A nanobody against a DUF3846 domain-containing protein

How does a binder hold on to a surface where greasy side chains lie among charges and exposed backbone? Covering hydrocarbon is favorable, but a polar group that loses its water needs a new partner. That was the problem posed by our target, a DUF3846 domain-containing protein from Actinomycetes. All the structures and binding outcomes here were predicted by computer, not measured.

The target had this sequence: MSNLFRAVTIDVDGNAEAVQWDTTTGTLTHLQQAVGGLVDLVALHEHVTMWVNDEGIVKGMPMNIVATSIARGFGFTHQPYFGTAVFTGGGDEEGETLGLSEQHVEALMNLARLAQLQLA

The binder began as this nanobody: QVQLVESGGRLVQTGGSLRLSCAASGDTAGIILTGWFRQAPGKEREFVAAILRKTGITYYADSVAGRFTISRDNAKNTVALQMNSLKPEDTAIYYCAANVRLPNGKVVLYWGQGTQVTVSS

Predicted starting complex, target first:
């Protein structure tokens, strides 16, 4: 029986991917591997958190136009985001990161597809 | 390859204005977004402003919002940063940078060489 944790990754190339992680030993390693270093979080919504590299500008990562467009839709309109972005659920009562519901995965993938069309 | 060349940096007084320009040349068809970053002595490089080539949507750092305006001229492959109400903390080397989609689909970041802006009290 696998412990499946749903997330969405969006890279700077504009590729969005729904992923499922085995988080029996925690989520942080998966987040750090996906963003390429230490992470910052952006609480977009009660049930949707975005994670980005905490040194994206210093490391010379390109602006993530798709992720920035999604964040604007949640009201985060004055701050761009850099490098790969990872979307997860919110936190539980103990501060542990939750996976996304299937509904939120589909919503994020649809938002990413719309933003990708603007890049073409 | 894309080449980015900044111009317009100089010494100005507090409260003054300055306009920076960034000219892009080379394989410019893949430019998606052009922006400005700055680096003050002893500090990390920080985002200032960016503009999408296709839609003209703009982004500004909170520290410059309302004082700086980014604009584009796609026909000339140039992007400008109008800087008003300048403060000593705006002193920095200003870098133009662009997100460029390569033929293989990957997005890479190109940088200009920078132009010095100094705001005196």

Numbering runs sequentially along each chain, without an antibody scheme. At the outset, the binder's CDR1 and CDR2 loops gathered around target Met63 and Ile65, while CDR3 reached target Asp13 and the stretch from Gly60 to Met63. Framework residues covered target Ile57, Val58, Pro80 and Phe82. Each variant was built on the best binder so far, which I'll call the incumbent.

The first change was Asn99 to Gln in CDR3, where the asparagine hydrogen-bonded to the backbone of target Met63. With this change, predicted binding improved, and the variant became the incumbent. Glutamine kept the bond and also packed against target Pro62 and Met63. Its extra methylene probably let the same amide chemistry come with a snugger fit.

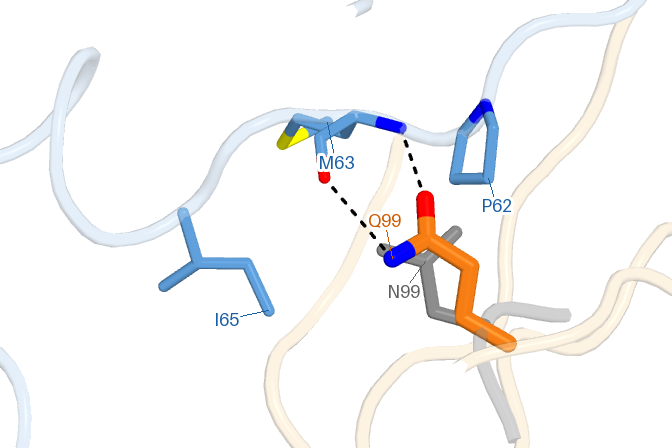
Asn99 to Gln is shown by target Pro62, Met63 and Ile65, with the old side chain gray, the new one orange and target residues blue. These views use one predicted model apiece and draw its polar contacts as dashes; the discussion ignores those that don't recur across predictions.

Next came Lys54 to Arg and Tyr59 to Arg, both in CDR2. The lysine had touched target Ala120, and the tyrosine had lain across target Met63, Thr68 and Arg72. The pair made predicted binding weaker and was dropped. Arg54 hydrogen-bonded to the Ala120 backbone, while Arg59 met only Arg72. Trading a broad ring contact for two neighboring positive charges was the likely cost.

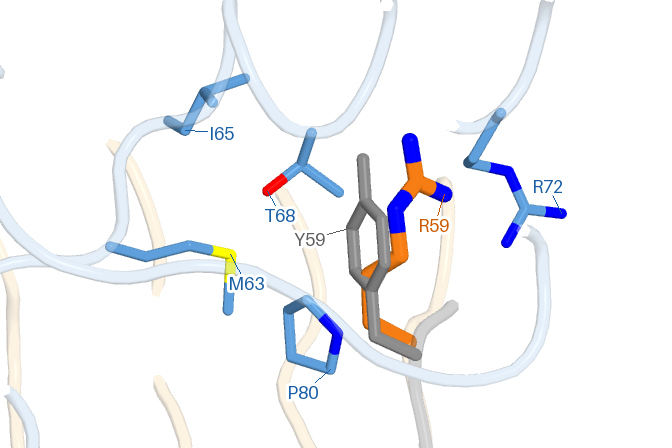
Tyr59 to Arg is shown with target Met63, Thr68 and Arg72.

Another variant combined Ala50 to Leu, Leu52 to Ser and Ile57 to Val in CDR2 with Lys106 to Met in CDR3. On the target, the old residues had respectively grazed Met63, packed against Ile65, brushed Gln118 and formed a salt bridge with Asp13. The predicted affinity trailed the incumbent's by a wide margin. Leu50 now pressed on Met63, but Ser52 had no steady partner and the salt bridge was gone. Crowding at position 50 or the lost charge pair could have been responsible.

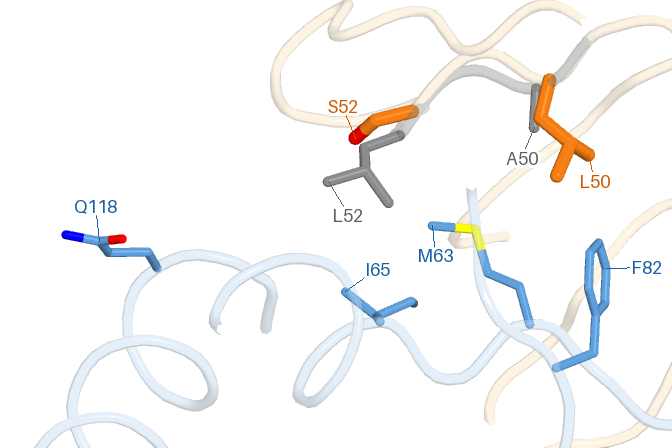
Ala50 to Leu and Leu52 to Ser appear with target Met63, Ile65, Phe82 and Gln118.

Tyr59 to Ile and Gln99 to Phe replaced the ring on target Met63, Thr68 and Arg72 and the amide bonded to the Met63 backbone. Binding-wise, this variant was predicted to be severely impaired. It could not be placed reliably on the target, so contacts offered no explanation, although neither new side chain could form a hydrogen bond.

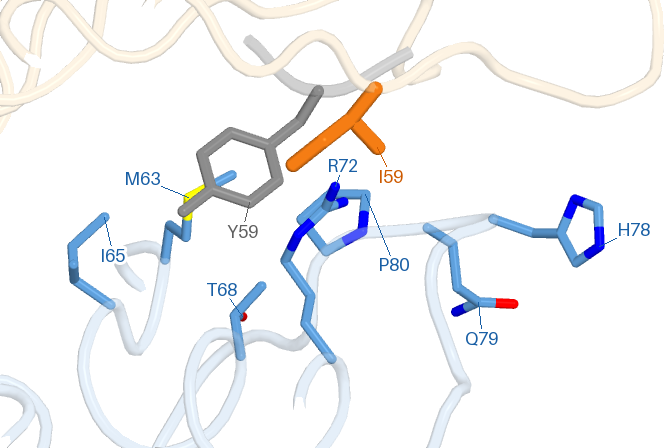
Tyr59 to Ile is drawn with target residues including Met63, Thr68 and Arg72.

Then came Leu52 to Phe and Thr58 to Leu in CDR2, with Gly105 to Ser and Leu109 to Lys in CDR3. The old leucines had rested on target Ile65 and Pro62, while Thr58 and Gly105 had skimmed target Arg72 and Asp13. Set against the incumbent, the variant was indistinguishable in modelled binding and was not kept. Phe52 covered target Met63 and Ile65, and Lys109 bonded to the backbone of target Met61. Binder Phe47 and Tyr59 lost their hold on Met63, so gains and losses may have cancelled.

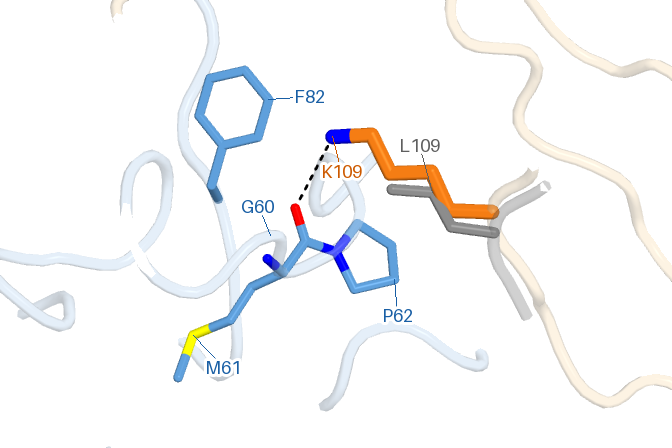
Leu109 to Lys is shown near target Gly60, Met61, Pro62 and Phe82.

The next variant carried Leu33 to Trp, Ile57 to His, Gln99 to Trp and Leu109 to Met. Leu33, in CDR1, had covered target Met63 and Ile65, and binder Ile57 had brushed target Gln118. Gln99 had held target Pro62 and Met63, with Leu109 also on Pro62. In terms of predicted binding, this was a long step backward. No dependable arrangement of the complex emerged, perhaps because two bulky indoles could not fit around Met63.

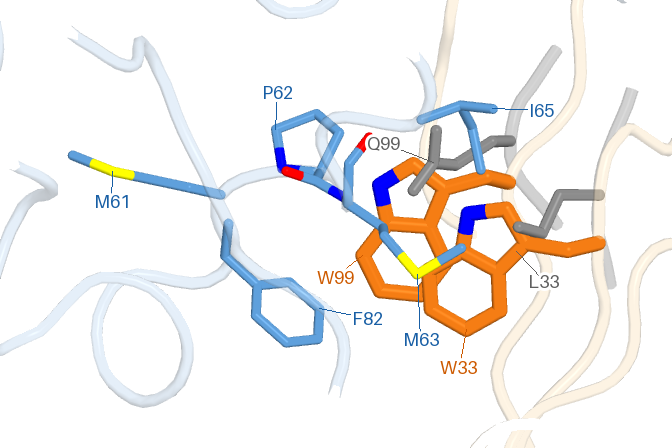
Gln99 to Trp and Leu33 to Trp appear around target Pro62, Met63 and Ile65.

Thr58 to Leu was then tried alone, at a position that only skimmed target Arg72. On this change, predicted binding was unaffected, and threonine stayed. Leucine made the same glancing contact, which suggested that the side chain lay too far out to matter much.

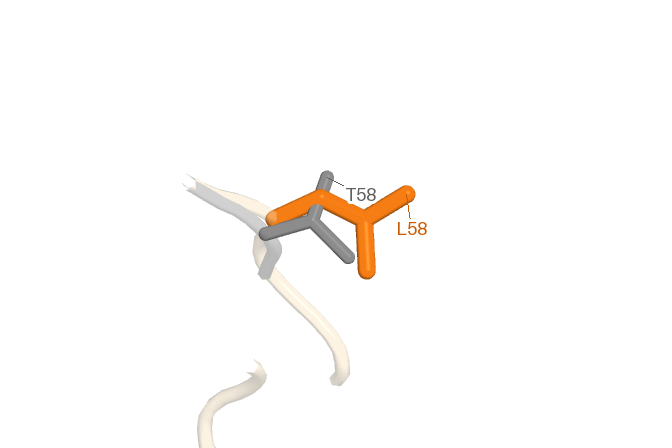
Thr58 to Leu is shown with no target residue near enough to draw.

Leu52 to Gly removed a side chain resting on target Ile65, and the accompanying Gly105 to Pro altered a residue just brushing target Asp13. Together they made computed binding no different, and the incumbent stood. Gly52 had no steady contact, while Pro105 stayed at the fringe of Asp13. Leu52 therefore looked dispensable, which made the earlier serine there a less likely culprit.

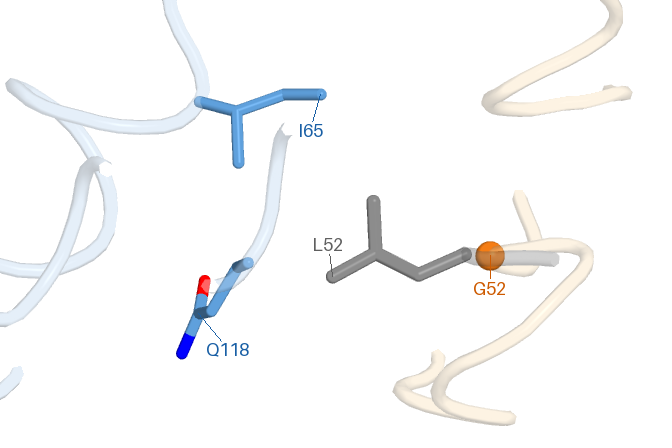
Leu52 to Gly is shown beside target Ile65 and Gln118.

The following set was Thr58 to Val, Tyr59 to Leu, Val107 to Ile and Leu109 to Asn. On the target, Thr58 had skimmed Arg72, Tyr59 had spanned Met63, Thr68 and Arg72, and Leu109 had touched Pro62. Val107, in CDR3, had packed against target Val12 and Pro62 and bonded through its backbone to Asp13. The expected affinity fell far below the incumbent's. Val58 had no steady contact, Leu59 missed Thr68, Ile107 kept only the backbone bond, and Asn109 exchanged its packing for a bond to the backbone of target Gly60. The accumulated loss of packing probably outweighed that new bond.

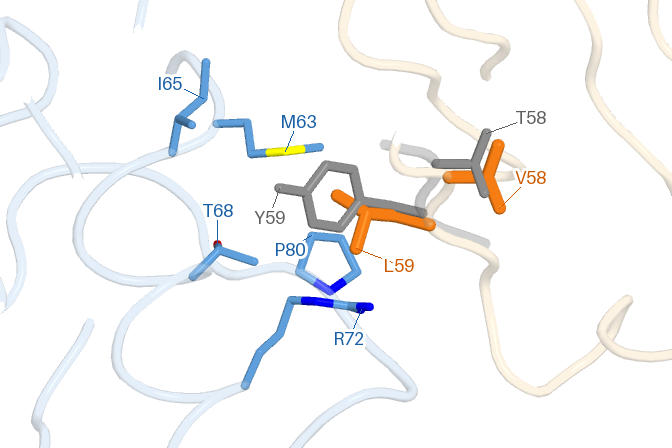
Tyr59 to Leu and Thr58 to Val appear with target Met63, Thr68 and Arg72.

Leu33 to Gln, Tyr59 to Val, Gly105 to Pro and Leu109 to Ile came next. Leu33 and Tyr59 had shared the surface around target Met63, Gly105 had bordered target Asp13, and Leu109 had lain on target Pro62. Binding-wise, the prediction was a badly impaired variant, with no trustworthy placement on the target. Since Pro105 had been tolerated before, suspicion fell on the others, especially the polar residue at 33 and the smaller one at 59.

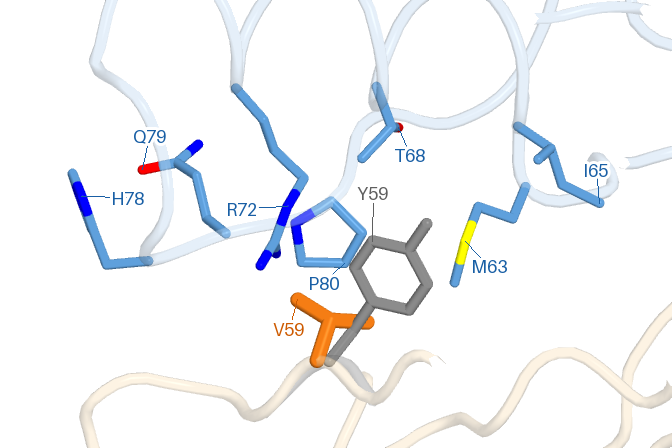
Tyr59 to Val, laid onto the earlier design's pose, is shown with target Met63, Thr68 and Arg72.

Thr34 to Val was paired with Leu109 to Gln. The threonine, in CDR1, had no regular target contact, and the leucine sat on target Pro62. Compared with the incumbent, this variant showed superior predicted binding and took its place. Gln109 kept the Pro62 contact while hydrogen-bonding to the backbone of target Gly60, and binder Arg101 gained packing on target Leu119. Glutamine seemed able to pack and bond at once, where lysine and asparagine had only bonded. Val34 stayed off the target, but it may have helped indirectly.

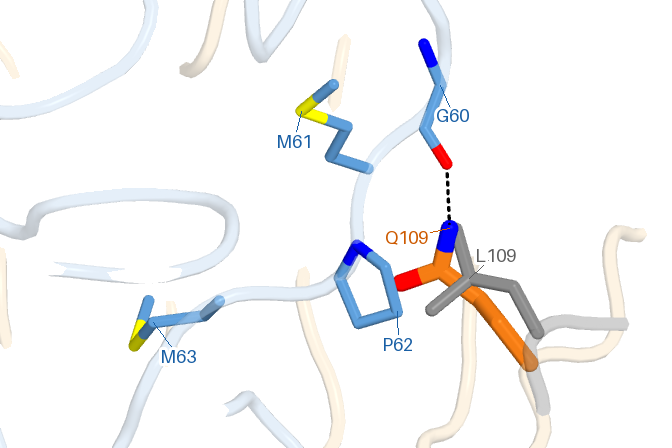
Leu109 to Gln is shown along target Gly60, Met61, Pro62 and Met63.

On that background came Ala29 to Leu and Lys54 to Tyr. Ala29, in CDR1, had no steady partner, while Lys54 by now bonded to the backbone of target Leu117. In terms of modelled binding, the pair was neither a gain nor a loss, and the incumbent remained. Leu29 found no partner either, and Tyr54 leaned on target Ala120, apparently an even trade of a hydrogen bond for packing.

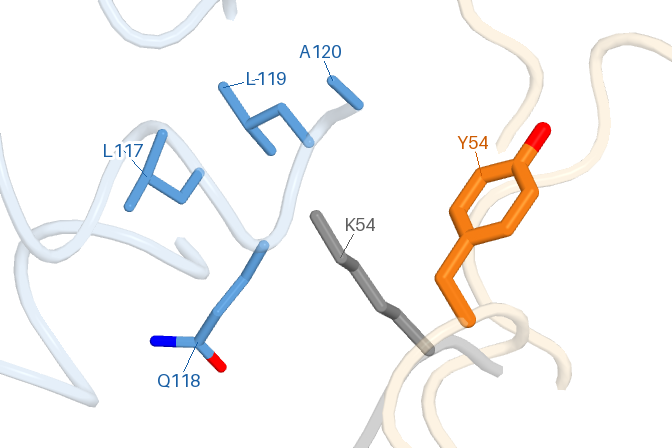
Lys54 to Tyr is shown near target Leu117, Gln118, Leu119 and Ala120.

Ala29 to Leu and Lys54 to Tyr were then joined by Thr55 to Gly and Gly105 to Lys. Thr55, in CDR2, had grazed target Gln118, as Gly105 had target Asp13. With this combination, predicted binding improved, and all four changes entered the incumbent. Tyr54 now lay against target Leu117 and Gln118, and binder Arg53 bonded to the backbone of target Ala120. Leu29 and Gly55 made no steady contact, and Lys105 scarcely reached Asp13. Glycine may have let CDR2 settle differently, or lysine may have added a loose attraction to the aspartate; the two were not separated.

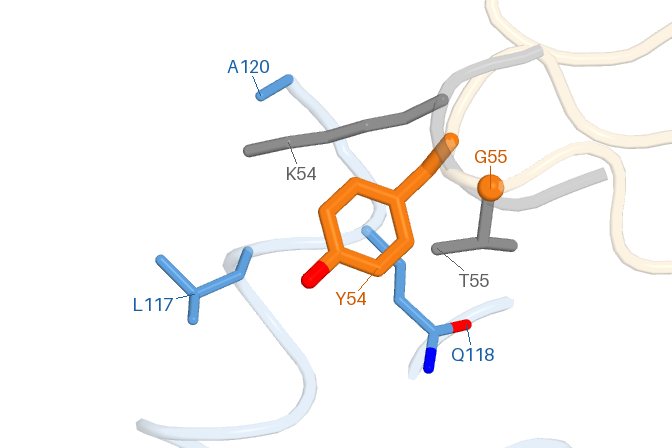
Lys54 to Tyr and Thr55 to Gly appear with target Leu117, Gln118 and Ala120.

The next changes were Leu33 to Ala, Tyr54 to Arg, Val108 to Thr and Gln109 to Asn. On the target, Leu33 had covered Met63 and Ile65, Tyr54 had met Leu117 and Gln118, and Gln109 had held Gly60 and Pro62; Val108, in CDR3, had no regular contact. The set made predicted binding weaker. Arg54 kept the tyrosine's partners and bonded to the Leu117 backbone, but Ala33 hardly reached its patch and Asn109 touched Pro62 without bonding to Gly60. Those two shortened side chains were plausible causes.

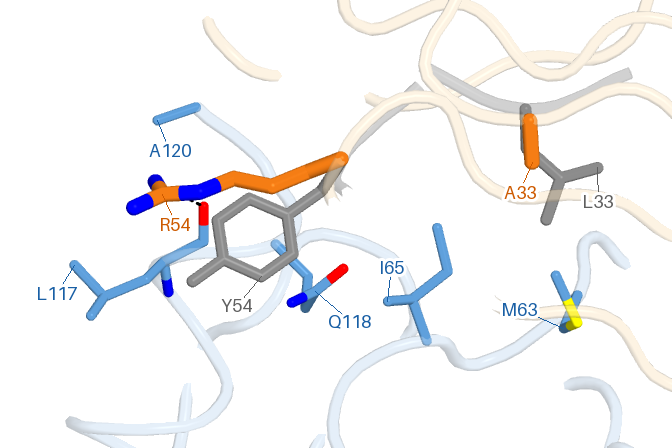
Tyr54 to Arg and Leu33 to Ala appear with target Met63, Ile65, Leu117 and Gln118.

Tyr59 to Trp was tested by itself. In this incumbent, the tyrosine both spanned target Met63, Thr68 and Arg72 and hydrogen-bonded to Arg72. The computed affinity with tryptophan trailed the incumbent's. The indole kept Met63 and Thr68 and reached target Pro80, but let go of Arg72, while binder Arg53 and Tyr54 lost their contacts near the target's C-terminus. An aromatic ring was apparently not enough; tyrosine's size and hydroxyl probably both mattered.

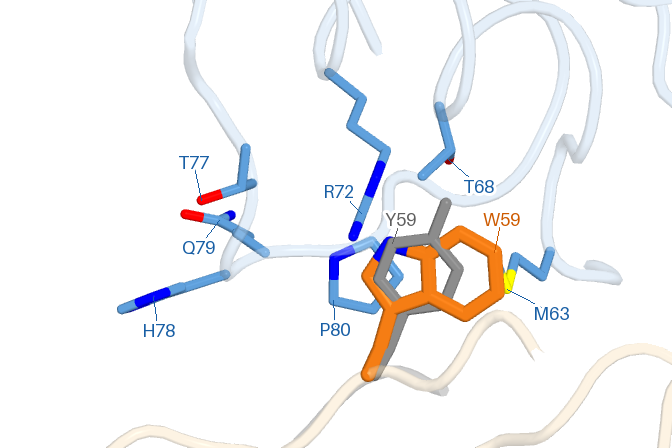
Tyr59 to Trp is shown among target Met63, Thr68, Arg72 and Pro80.

Another variant brought Leu33 to Asp, Ala50 to Pro, Leu52 to Ile and Tyr59 to Asn. The old residues had surrounded target Met63 and Ile65, with Leu52 also reaching target Gln118 and Tyr59 holding target Thr68 and Arg72. Binding-wise, it was computed to be greatly impaired. Ile52 touched Met63, but Asp33 only grazed the patch and Pro50 had no steady contact. Asn59 shifted to target Thr77 through Pro80, bonding to backbone there. Those bonds presumably could not repay uncovering a greasy surface and placing a charge beside it.

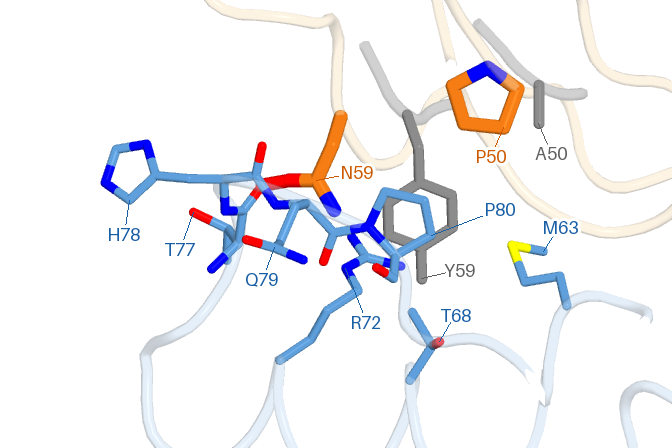
Tyr59 to Asn and Ala50 to Pro appear with target Met63, Arg72 and Thr77 through Pro80.

Ala50 to Tyr was combined with Gln99 to Trp. The alanine had just touched target Met63, and the glutamine had packed on target Pro62 and Met63 while bonding to the latter's backbone. Set against the incumbent, the variant's predicted binding was far inferior. There was no reliable complex to inspect, but two large rings may well have overcrowded Met63.

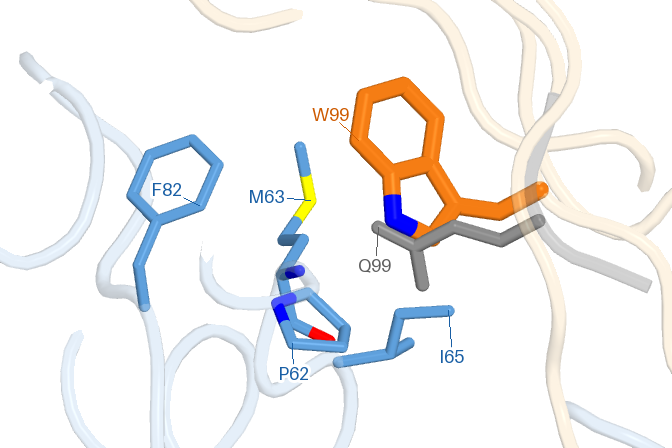
Gln99 to Trp is drawn with target Pro62, Met63, Ile65 and Phe82.

The best design overall thus carried Ala29 to Leu, Thr34 to Val, Lys54 to Tyr, Thr55 to Gly, Asn99 to Gln, Gly105 to Lys and Leu109 to Gln. It was predicted to bind far better than the starting nanobody, through a confidently modelled interface.

This was its sequence: QVQLVESGGRLVQTGGSLRLSCAASGDTLGIILVGWFRQAPGKEREFVAAILRYGGITYYADSVAGRFTISRDNAKNTVALQMNSLKPEDTAIYYCAAQVRLPNKKVVQYWGQGTQVTVSS

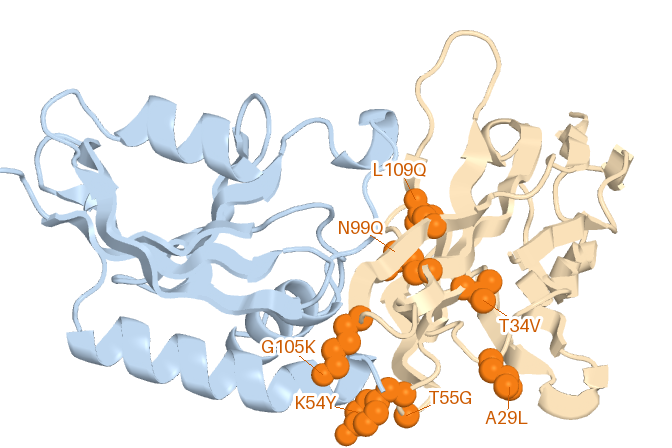
The whole final complex is shown with the target pale blue, the binder pale orange and the side chains that differ from the start as orange spheres.

So what did this target want? The predictions favored a fitted hydrophobic cover over target Met63 and Ile65, supplied by binder Ile32, Leu33 and Tyr59, with framework Phe37 and Phe47 on target Phe82. At position 59 they favored tyrosine, which also bonded to target Arg72; every variant replacing it fared worse, though only tryptophan was tested alone. Along target Gly60 to Met63 they favored glutamines at binder 99 and 109, long enough to pack while bonding to backbone, with the cleaner evidence at 99. At the edges, the favored design set Tyr54, next to Gly55, against target Leu117 and Gln118, and kept Lys106 and the Val107 backbone on target Asp13.

Binder positions 52, 58 and 105 appeared forgiving. The predictions argued, mostly through combined changes, against bulk at 50, aromatic rings at 99, small, polar or oversized residues at 33, and a positive charge at 59 facing target Arg72.